Fitting a Nanobody to a Rotaria Trypsin Inhibitor

How does a binder grip a surface that is partly greasy, partly polar and partly charged? The site considered here, on a trypsin inhibitor from Rotaria, sets leucine and valine among serines and threonines on a group of strands, with acidic and basic side chains and loops close by. A partner has to cover nonpolar surface while replacing the hydrogen bonds that polar groups give up when they leave water.

The target sequence, which may be one domain of the protein, is: MCASPALCIAPRHVYAGIISNKTNKPVLCTIHYSSKANNNADESISVTLDSGGRAFIPEREYQPTPEATFTCRKIVSRIDVQADKQSFSLEQPFDGVTCPVTEWKFDIHDERIASINPNMQT

The binder, a nanobody of 121 residues, starts as: QVQLQESGGGLVQPGGSLRLSCAASGRTSGIYLASWFRQAPGKEREFVATASWNNDNAFYADSVQGRFTVSRDNAKNTVYLQMNSLKPEDTAVYYCAIKQFRRYGPSKDYWGQGTQVTVSS

This is the structural model for those sequences.
């Protein structure tokens, strides 16, 4: 777990996580990734989730330029859900994210998506 | 701007099959979903199926599950709707719609002009 440094503000980025369908109906969710250093590398990945289903939101890499010898990680920028008769979205910054994370949780409910820190005690 | 052209509609007997096409042209970067809707005379437009533009995921209305299949041809920027075991209640104008992600502002929706499917006994 990282914390904001005293001398700068840590970015509130989600690089990876899990998305869970907490509804009683199937949904189609789309994960949008932003590739801040390379707009041409922006990406969207869709997954169908049955009732109670879940899927990983995988970490994605990109080259910031064609000449780069290193990669950057894409940032989860938005999640869209298409359900039976409605659709809804959740955009960054996500509630509870205070530093870069690779293990975040999103729960899909009937009309919203919850952003959940998976490391919090219950 | 994205332009959509549907094709493949027509007249078919119950139990028959048709394959609809939706070809996208113009500024197609950022498209992430392609959907099929249909509207029968005097009824509200209803959802039929959605295909991911970028992978094989799809989502279907209950009324067509198991009979209709979406697919895509990335080289042609085209999405297909394979309609099998057609019933008279599938008669409608079928519309293709796509969603295009915008980094700033809401996603853009684009609609085709529609293609008629008629299933008659």
């Amino acid at each position: 777990m990282c914390a904001s440094p005293a001398l700068c503000i840590a970015p509130r980025h989600v690089y990876a996580g899990i998305i869970s369908n907490k509804t009683n109906k199937p949904v189609l969710c789309t994960i949008h990734y932003s590739s801040k250093a390379n707009n041409n590398a922006d990406e969207s990945i869709s997954v169908t989730l049955d009732s109670g289903g879940r899927a990983f939101i995988p970490e994605r890499e990109y080259q910031p330029t064609p000449e780069a010898t290193f990669t950057c990680r894409k940032i989860v920028s938005r999640i869209d859900v298409q359900a039976d008769k409605q659709s809804f979205s959740l955009e960054q910054p996500f509630d509870g994210v205070t530093c870069p994370v690779t293990e975040w949780k999103f729960d899909i409910h009937d009309e919203r998506i919850a952003s959940i820190n998976p490391n919090m005690q219950t | 701007q994205v332009q959509l052209q549907e094709s493949g509609g027509g007249l078919v007997q119950p139990g028959g099959s048709l394959r609809l096409s939706c070809a996208a042209s113009g500024r197609t970067s950022g498209i992430y979903l392609a959907s099929w809707f249909r509207q029968a005379p005097g009824k509200e437009r209803e959802f039929v199926a959605t295909a991911s533009w970028n992978n094989d995921n799809a989502f279907y209305a209950d009324s067509v599950q198991g009979r209709f299949t979406v697919s895509r041809d990335n080289a042609k920027n085209t999405v297909y709707l394979q309609m099998n075991s057609l019933k008279p209640e599938d008669t409608a104008v079928y519309y293709c719609a796509i969603k295009q992600f915008r980094r700033y502002g809401p996603s853009k929706d684009y609609w085709g002009q529609g293609t008629q499917v008629t299933v008659s006994s």

Every structure here is computed, and every gain or loss is a calculated estimate, not a measurement. Residues are numbered sequentially along each chain, not by an antibody scheme. Changes are always in the binder, whose variable loops are CDR1, CDR2 and CDR3. Each trial is compared with the baseline, the best design so far. The first baseline is the starting nanobody, for which the calculation finds no reliable way of docking.

Trial 1. What does Y32T + R103L do, trading an aromatic ring in CDR1 for a small hydroxyl side chain and a positive charge in CDR3 for a hydrocarbon? Prediction: the variant underperforms in silico. Neither it nor the baseline settles convincingly on the target, so there are no dependable contacts to explain the decline. The starting sequence stays.

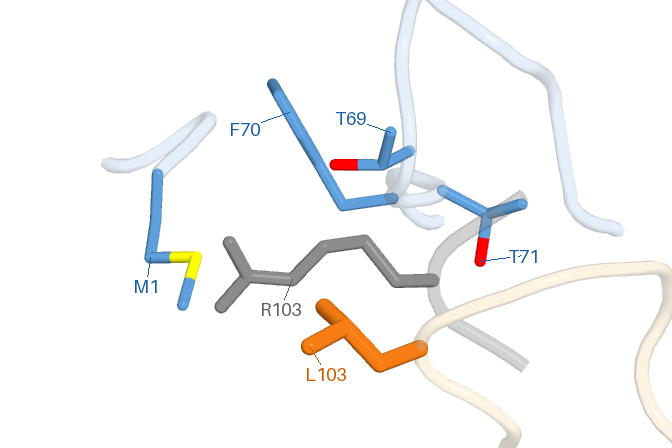
R103L near target Met1, Thr69, Phe70 and Thr71, with the old binder laid onto the new pose; in the close-ups the old side chain is gray, the new one orange and target residues blue. Only one of the repeated predictions is pictured each time, with dashes for its possible hydrogen bonds; the text follows the consensus of the predictions, so the two can differ.

Trial 2. How does the nanobody respond to S52N + N54H, which puts larger polar groups into CDR2? Prediction: the pair is disfavored by the calculation. Both new side chains can donate and accept hydrogen bonds, but the binder's placement remains uncertain and no partners can be assigned to them. The changes are dropped.

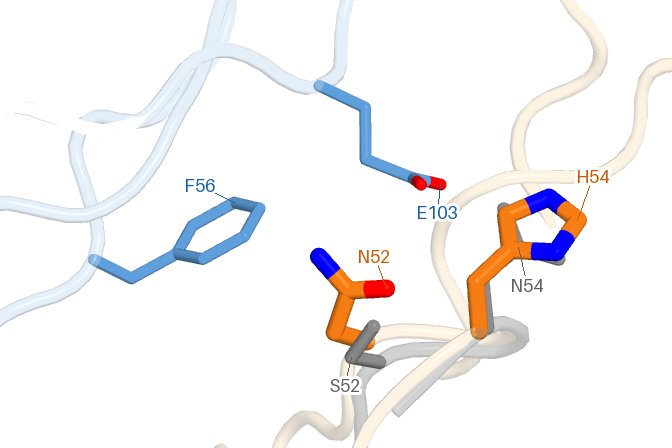
S52N + N54H near target Phe56 and Glu103, with the old binder laid onto the new pose.

Trial 3. What follows from S52R + G105N, adding a positive charge to CDR2 and replacing a flexible glycine in CDR3? Prediction: the predicted effect is negative. Arginine could in principle pair with an acidic target residue, but no trustworthy complex emerges, and the cause of the loss stays open. The baseline is kept.

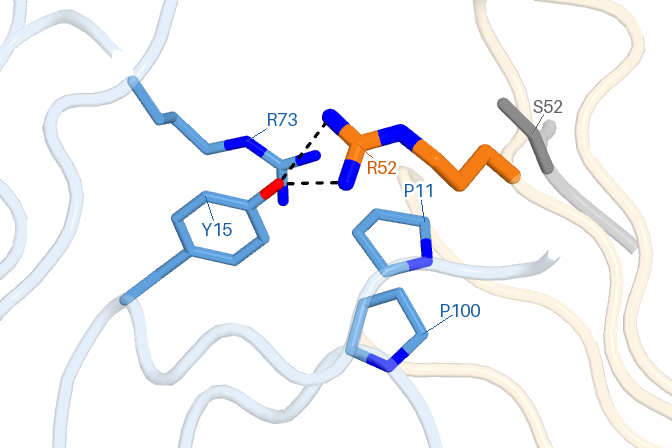
S52R near target Pro11, Tyr15, Arg73 and Pro100, with the old binder laid onto the new pose.

Trial 4. Suppose CDR2 gains an arginine and sheds an amide through T50R + N54G: what happens? Prediction: predicted binding is reduced. The docking is unresolved both before and after, so the effects of added charge and a looser backbone cannot be traced. Neither change is retained.

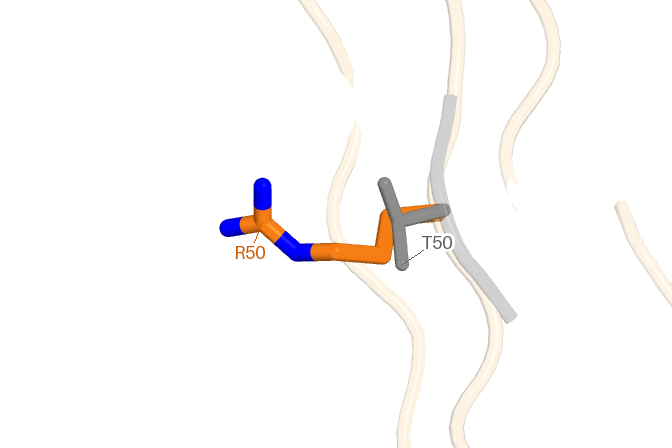
T50R, with the old binder laid onto the new pose and no target residue close enough to be drawn.

Trial 5. What comes of N57Q + F101H, lengthening an amide in CDR2 and making a CDR3 ring polar? Prediction: the variant outperforms the baseline in silico by a wide margin. A well-defined complex now appears. Binder Gln57 lies against target Ser46 and Val47 and hydrogen-bonds to both the backbone and the side chain of Thr48, while binder His101 rests on target Glu43. The extra methylene may let the amide reach along the strand, and histidine plausibly suits an acidic neighborhood better than phenylalanine does. Since the changes arrive together, neither can be credited alone. Both enter the baseline.

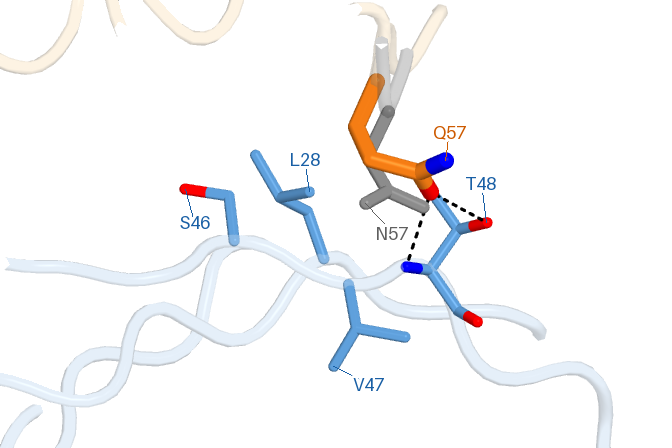
N57Q beside target Leu28, Ser46, Val47 and Thr48.

Trial 6. With that baseline, what is the effect of S52R + N54Y, two enlargements in CDR2? Prediction: the pair is predicted to diminish binding sharply. In the baseline, binder Ser52 only grazes target Ser46, and binder Asn54 only grazes target Ser44. The variant loses its defined placement altogether. A light contact need not mean spare room, and these bulky replacements may crowd the strand. Both are discarded.

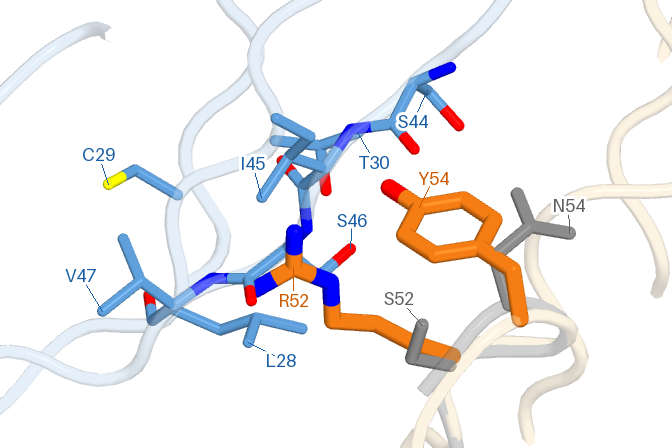
S52R + N54Y near target Leu28, Cys29, Thr30 and Ser44 through Val47, with the variant laid onto the earlier design's pose.

Trial 7. How does L33V + N55T fare, placing short, beta-branched side chains in CDR1 and CDR2? Prediction: it is strongly disfavored by the calculation. Binder Leu33 brushes target Leu28, Thr30 and Ser46, whereas valine keeps no lasting contact. Binder Asn55 hydrogen-bonds to the backbone of target Ser46, a residue that threonine merely skims. Both replacements may lack the reach. Binder His101 picks up packing and a backbone hydrogen bond at target Ala41, plus a hydrogen bond to Ser44, but these evidently do not compensate. The baseline stands.

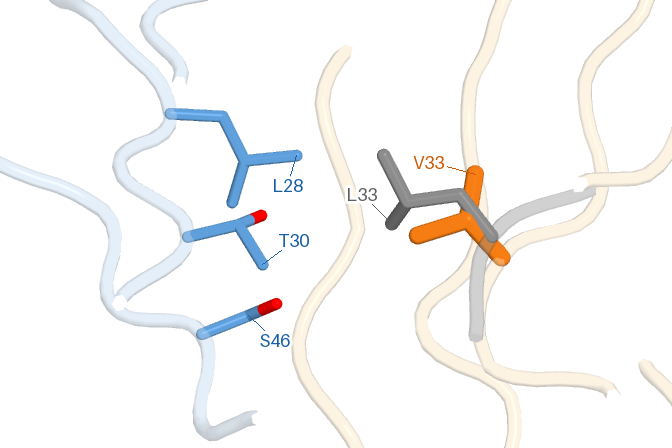
L33V beside target Leu28, Thr30 and Ser46.

Trial 8. What about L33F + H101L, an aromatic ring in CDR1 with an aliphatic side chain in CDR3? Prediction: predicted binding is greatly reduced. Binder Leu33's light contacts and His101's packing on target Glu43 give way to an unresolved complex. Phenylalanine may be too bulky, and leucine offers an acidic, polar patch no hydrogen bonds; either could be responsible. Leu33 and His101 remain.

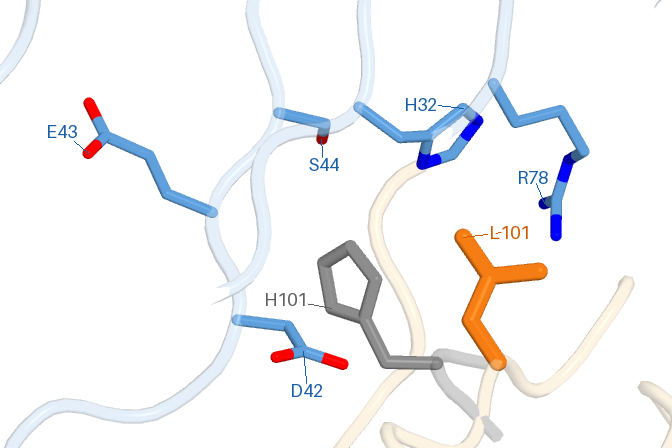
H101L near target His32, Asp42, Glu43, Ser44 and Arg78, with the variant laid onto the earlier design's pose.

Trial 9. What does N54H + F59Y do, giving CDR2 an imidazole and an extra hydroxyl? Prediction: the predicted effect is strongly negative. Binder Phe59 sits against target Pro26, Val27, Leu28, Gln82 and Ala83, a largely nonpolar patch, and Asn54 lightly meets target Ser44. After the changes, no docking is reliable. The tyrosine hydroxyl may be hard to accommodate on that patch, although His54, also present in the unfavorable trial 2, could contribute. The pair is set aside.

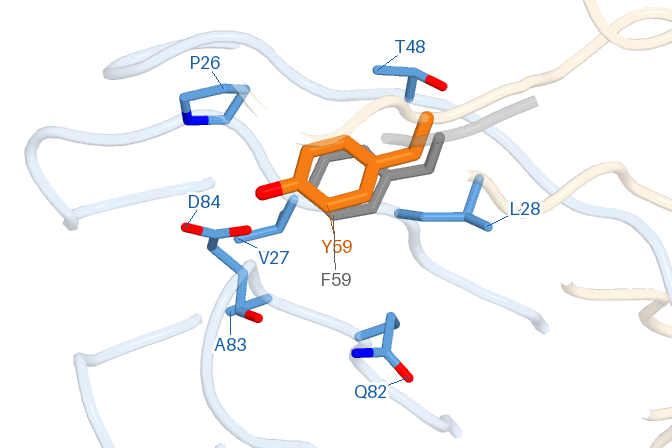
F59Y near target Pro26, Val27, Leu28, Thr48, Gln82, Ala83 and Asp84.

Trial 10. How does S52L + F59W compare, adding nonpolar bulk at two CDR2 positions? Prediction: it underperforms badly in silico. Binder Ser52's slight contact with target Ser46 and Phe59's broad packing are replaced by no credible arrangement. As with tyrosine, the larger ring at 59 may overfill the available space, but leucine at 52 is an equally plausible obstacle. The baseline does not move.

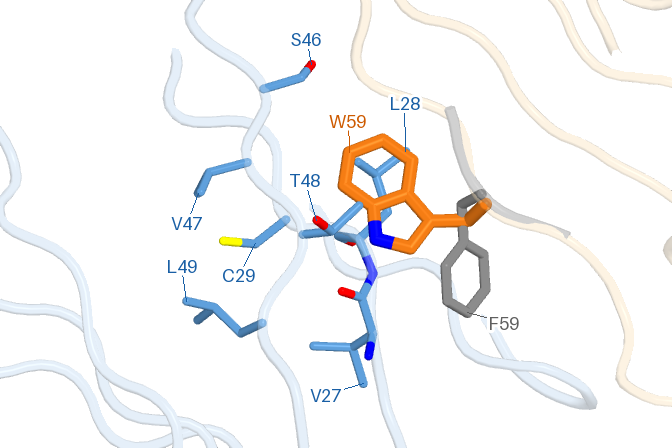
F59W near target Val27, Leu28, Cys29, Ser46, Val47, Thr48 and Leu49, with the variant laid onto the earlier design's pose.

Trial 11. What is expected from Y32I + R103S, removing a phenol from CDR1 and a charge from CDR3? Prediction: the calculation heavily disfavors it. Binder Tyr32 lies on target Thr30 and His32 and hydrogen-bonds to Arg78, while binder Arg103 forms a salt bridge with target Asp42. Isoleucine cannot make that hydrogen bond, serine cannot make that salt bridge, and the variant no longer docks with any certainty. Which loss matters more is not resolved. Neither change is kept.

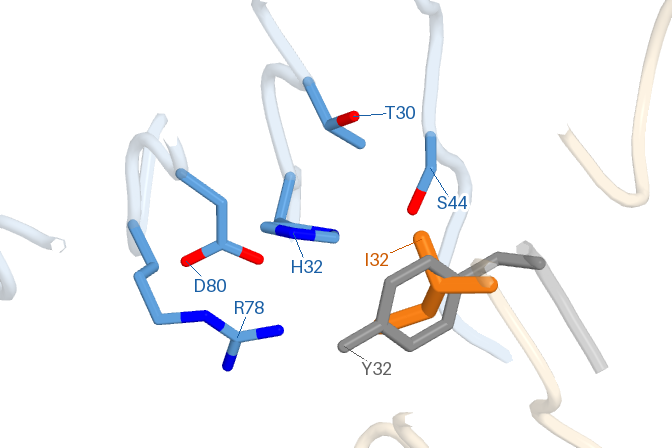
Y32I near target Thr30, His32, Ser44, Arg78 and Asp80.

Trial 12. What results from R102K + Y104H in CDR3, exchanging one positive side chain for another and shrinking a ring? Prediction: predicted binding is improved. Neither old residue holds a steady contact with the target. Binder Lys102 now just reaches target Ala41, and His104 just reaches target Asn39. Elsewhere, binder His101 gains a hydrogen bond to target Ser44, and binder Ser107 gains one to target Arg78. The benefit may therefore be indirect, through a better-seated loop. Both changes are carried forward.

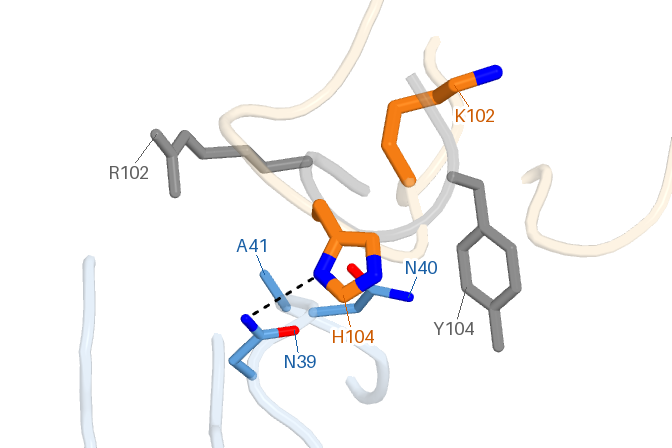
R102K + Y104H beside target Asn39, Asn40 and Ala41.

Trial 13. On this baseline, how does L33S + Q57D perform, with a small polar residue in CDR1 and a short acid in CDR2? Prediction: the changes are predicted to diminish binding substantially. Like valine earlier, serine at 33 loses the leucine's light contacts. Binder Asp57 only skims target Leu28, Ser46, Val47 and Thr48, where Gln57 packed on Val47 and hydrogen-bonded to Thr48. Binder Asn55 also loses its bond to the target Ser46 backbone. Aspartate is shorter and has no amide donor, which may loosen CDR2 from the strand. The baseline is retained.

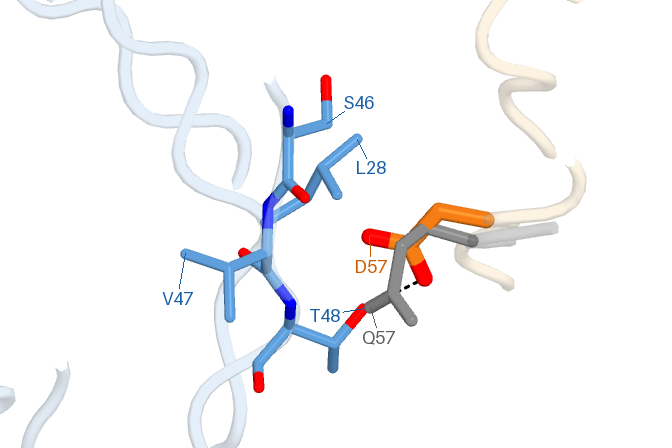
Q57D beside target Leu28, Ser46, Val47 and Thr48.

Trial 14. What happens with Q57S + H101D, shortening a CDR2 side chain and putting an acid into CDR3? Prediction: the variant falls far below the baseline in silico. Binder Ser57 packs on target Ser46 and bonds to its backbone, giving up glutamine's hold on Val47 and Thr48. Binder His101 packs on target His32, Asp42 and Glu43 and bonds to Ser44; Asp101 instead bonds to target His32 and forms a salt bridge with Arg78. New hydrogen bonds join binder Tyr32, Asn54 and the Ala58 backbone to target Asp80, Ser44 and Thr48, respectively. However, binder Asp62 stops packing on target Asp84, and Ser107 releases Arg78. Lost packing, and an acid placed near acids, may outweigh the new polar links. Both changes are dropped.

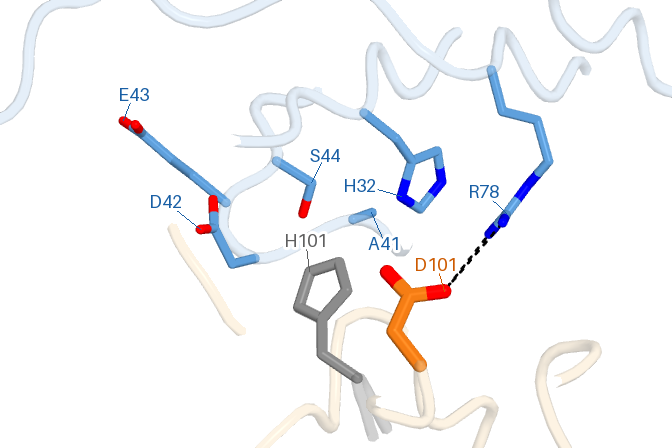
H101D near target His32, Ala41, Asp42, Glu43, Ser44 and Arg78.

Trial 15. What does F59L + R103E do, replacing a CDR2 ring with an aliphatic side chain and reversing a CDR3 charge? Prediction: the pair is favored by the calculation. Binder Leu59 covers the same target patch as phenylalanine. In this baseline, binder Arg103 only brushes target Asn38, Asn39 and Asn40, so there is no salt bridge to lose, and Glu103 makes no steady contact. Binder Phe47 gains packing on target Asp84, and the Ala58 backbone bonds to target Thr48. Meanwhile binder Tyr32 and Ser107 lose their bonds to target Arg78, and Gln57 loses its bond to the Thr48 side chain. The smaller leucine may let the binder sit closer, but this mixed exchange does not fully explain the gain. Both changes are kept.

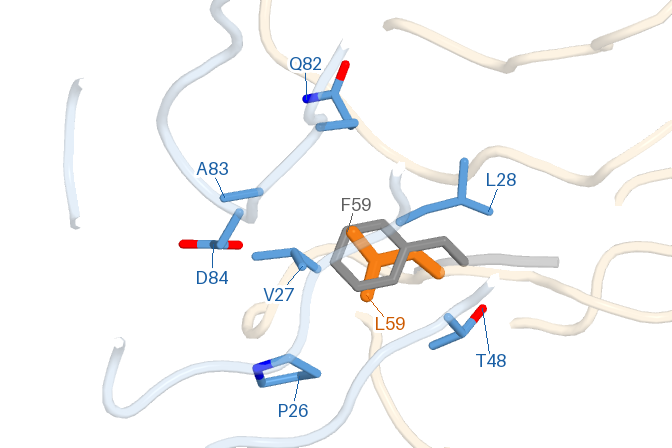
F59L beside target Pro26, Val27, Leu28, Thr48, Gln82, Ala83 and Asp84.

The best design overall carries N57Q + F59L + F101H + R102K + R103E + Y104H. It far outperforms the starting nanobody in silico, and its interface is modelled with confidence.

Its sequence is: QVQLQESGGGLVQPGGSLRLSCAASGRTSGIYLASWFRQAPGKEREFVATASWNNDQALYADSVQGRFTVSRDNAKNTVYLQMNSLKPEDTAVYYCAIKQHKEHGPSKDYWGQGTQVTVSS

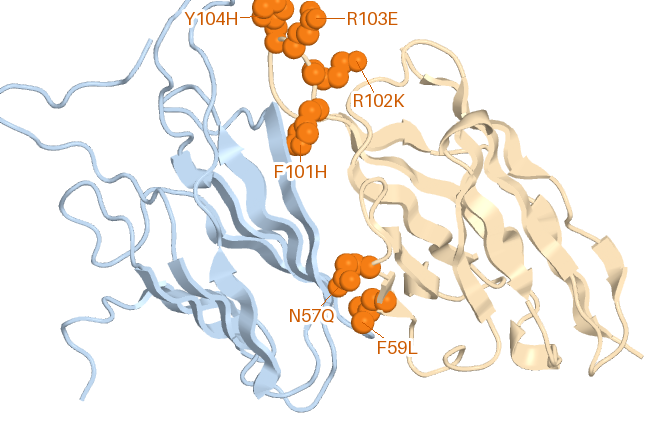
The whole final complex, with the target pale blue, the binder pale orange and the side chains that differ from the start as orange spheres.

What does this target want? The predictions favor a CDR2 that hydrogen-bonds along a target strand: binder Asn55 to the Ser46 backbone, Gln57 to the Thr48 backbone while packing on Val47, and the Ala58 backbone to Thr48. They also favor a moderately sized nonpolar residue at binder position 59, such as leucine, over target Pro26, Val27, Leu28, Gln82 and Ala83. At 101 they favor histidine, a polar ring that packs along target Ala41, Asp42 and Glu43 and bonds to Ser44 and the Ala41 backbone.

Around these, binder Tyr32 covers target Thr30 and His32, Thr50 meets target Leu28, and framework Phe47 rests on target Gln82 and Asp84. Framework Asp62 forms a salt bridge with target Lys25 and a backbone hydrogen bond to Asp84, despite the like charge. Binder positions 102 to 104 make little direct contact, and the predictions do not require a positive charge at 103.

Because every change was tested with a partner, the cautions are inferences. The predictions argue against extra bulk at binder positions 52, 54 and 59, shorter side chains at 57, replacing Tyr32, Leu33 or Asn55, and leucine or aspartate at 101. Overall, they favor side chains of the right length and shape over simply adding size or polar contacts.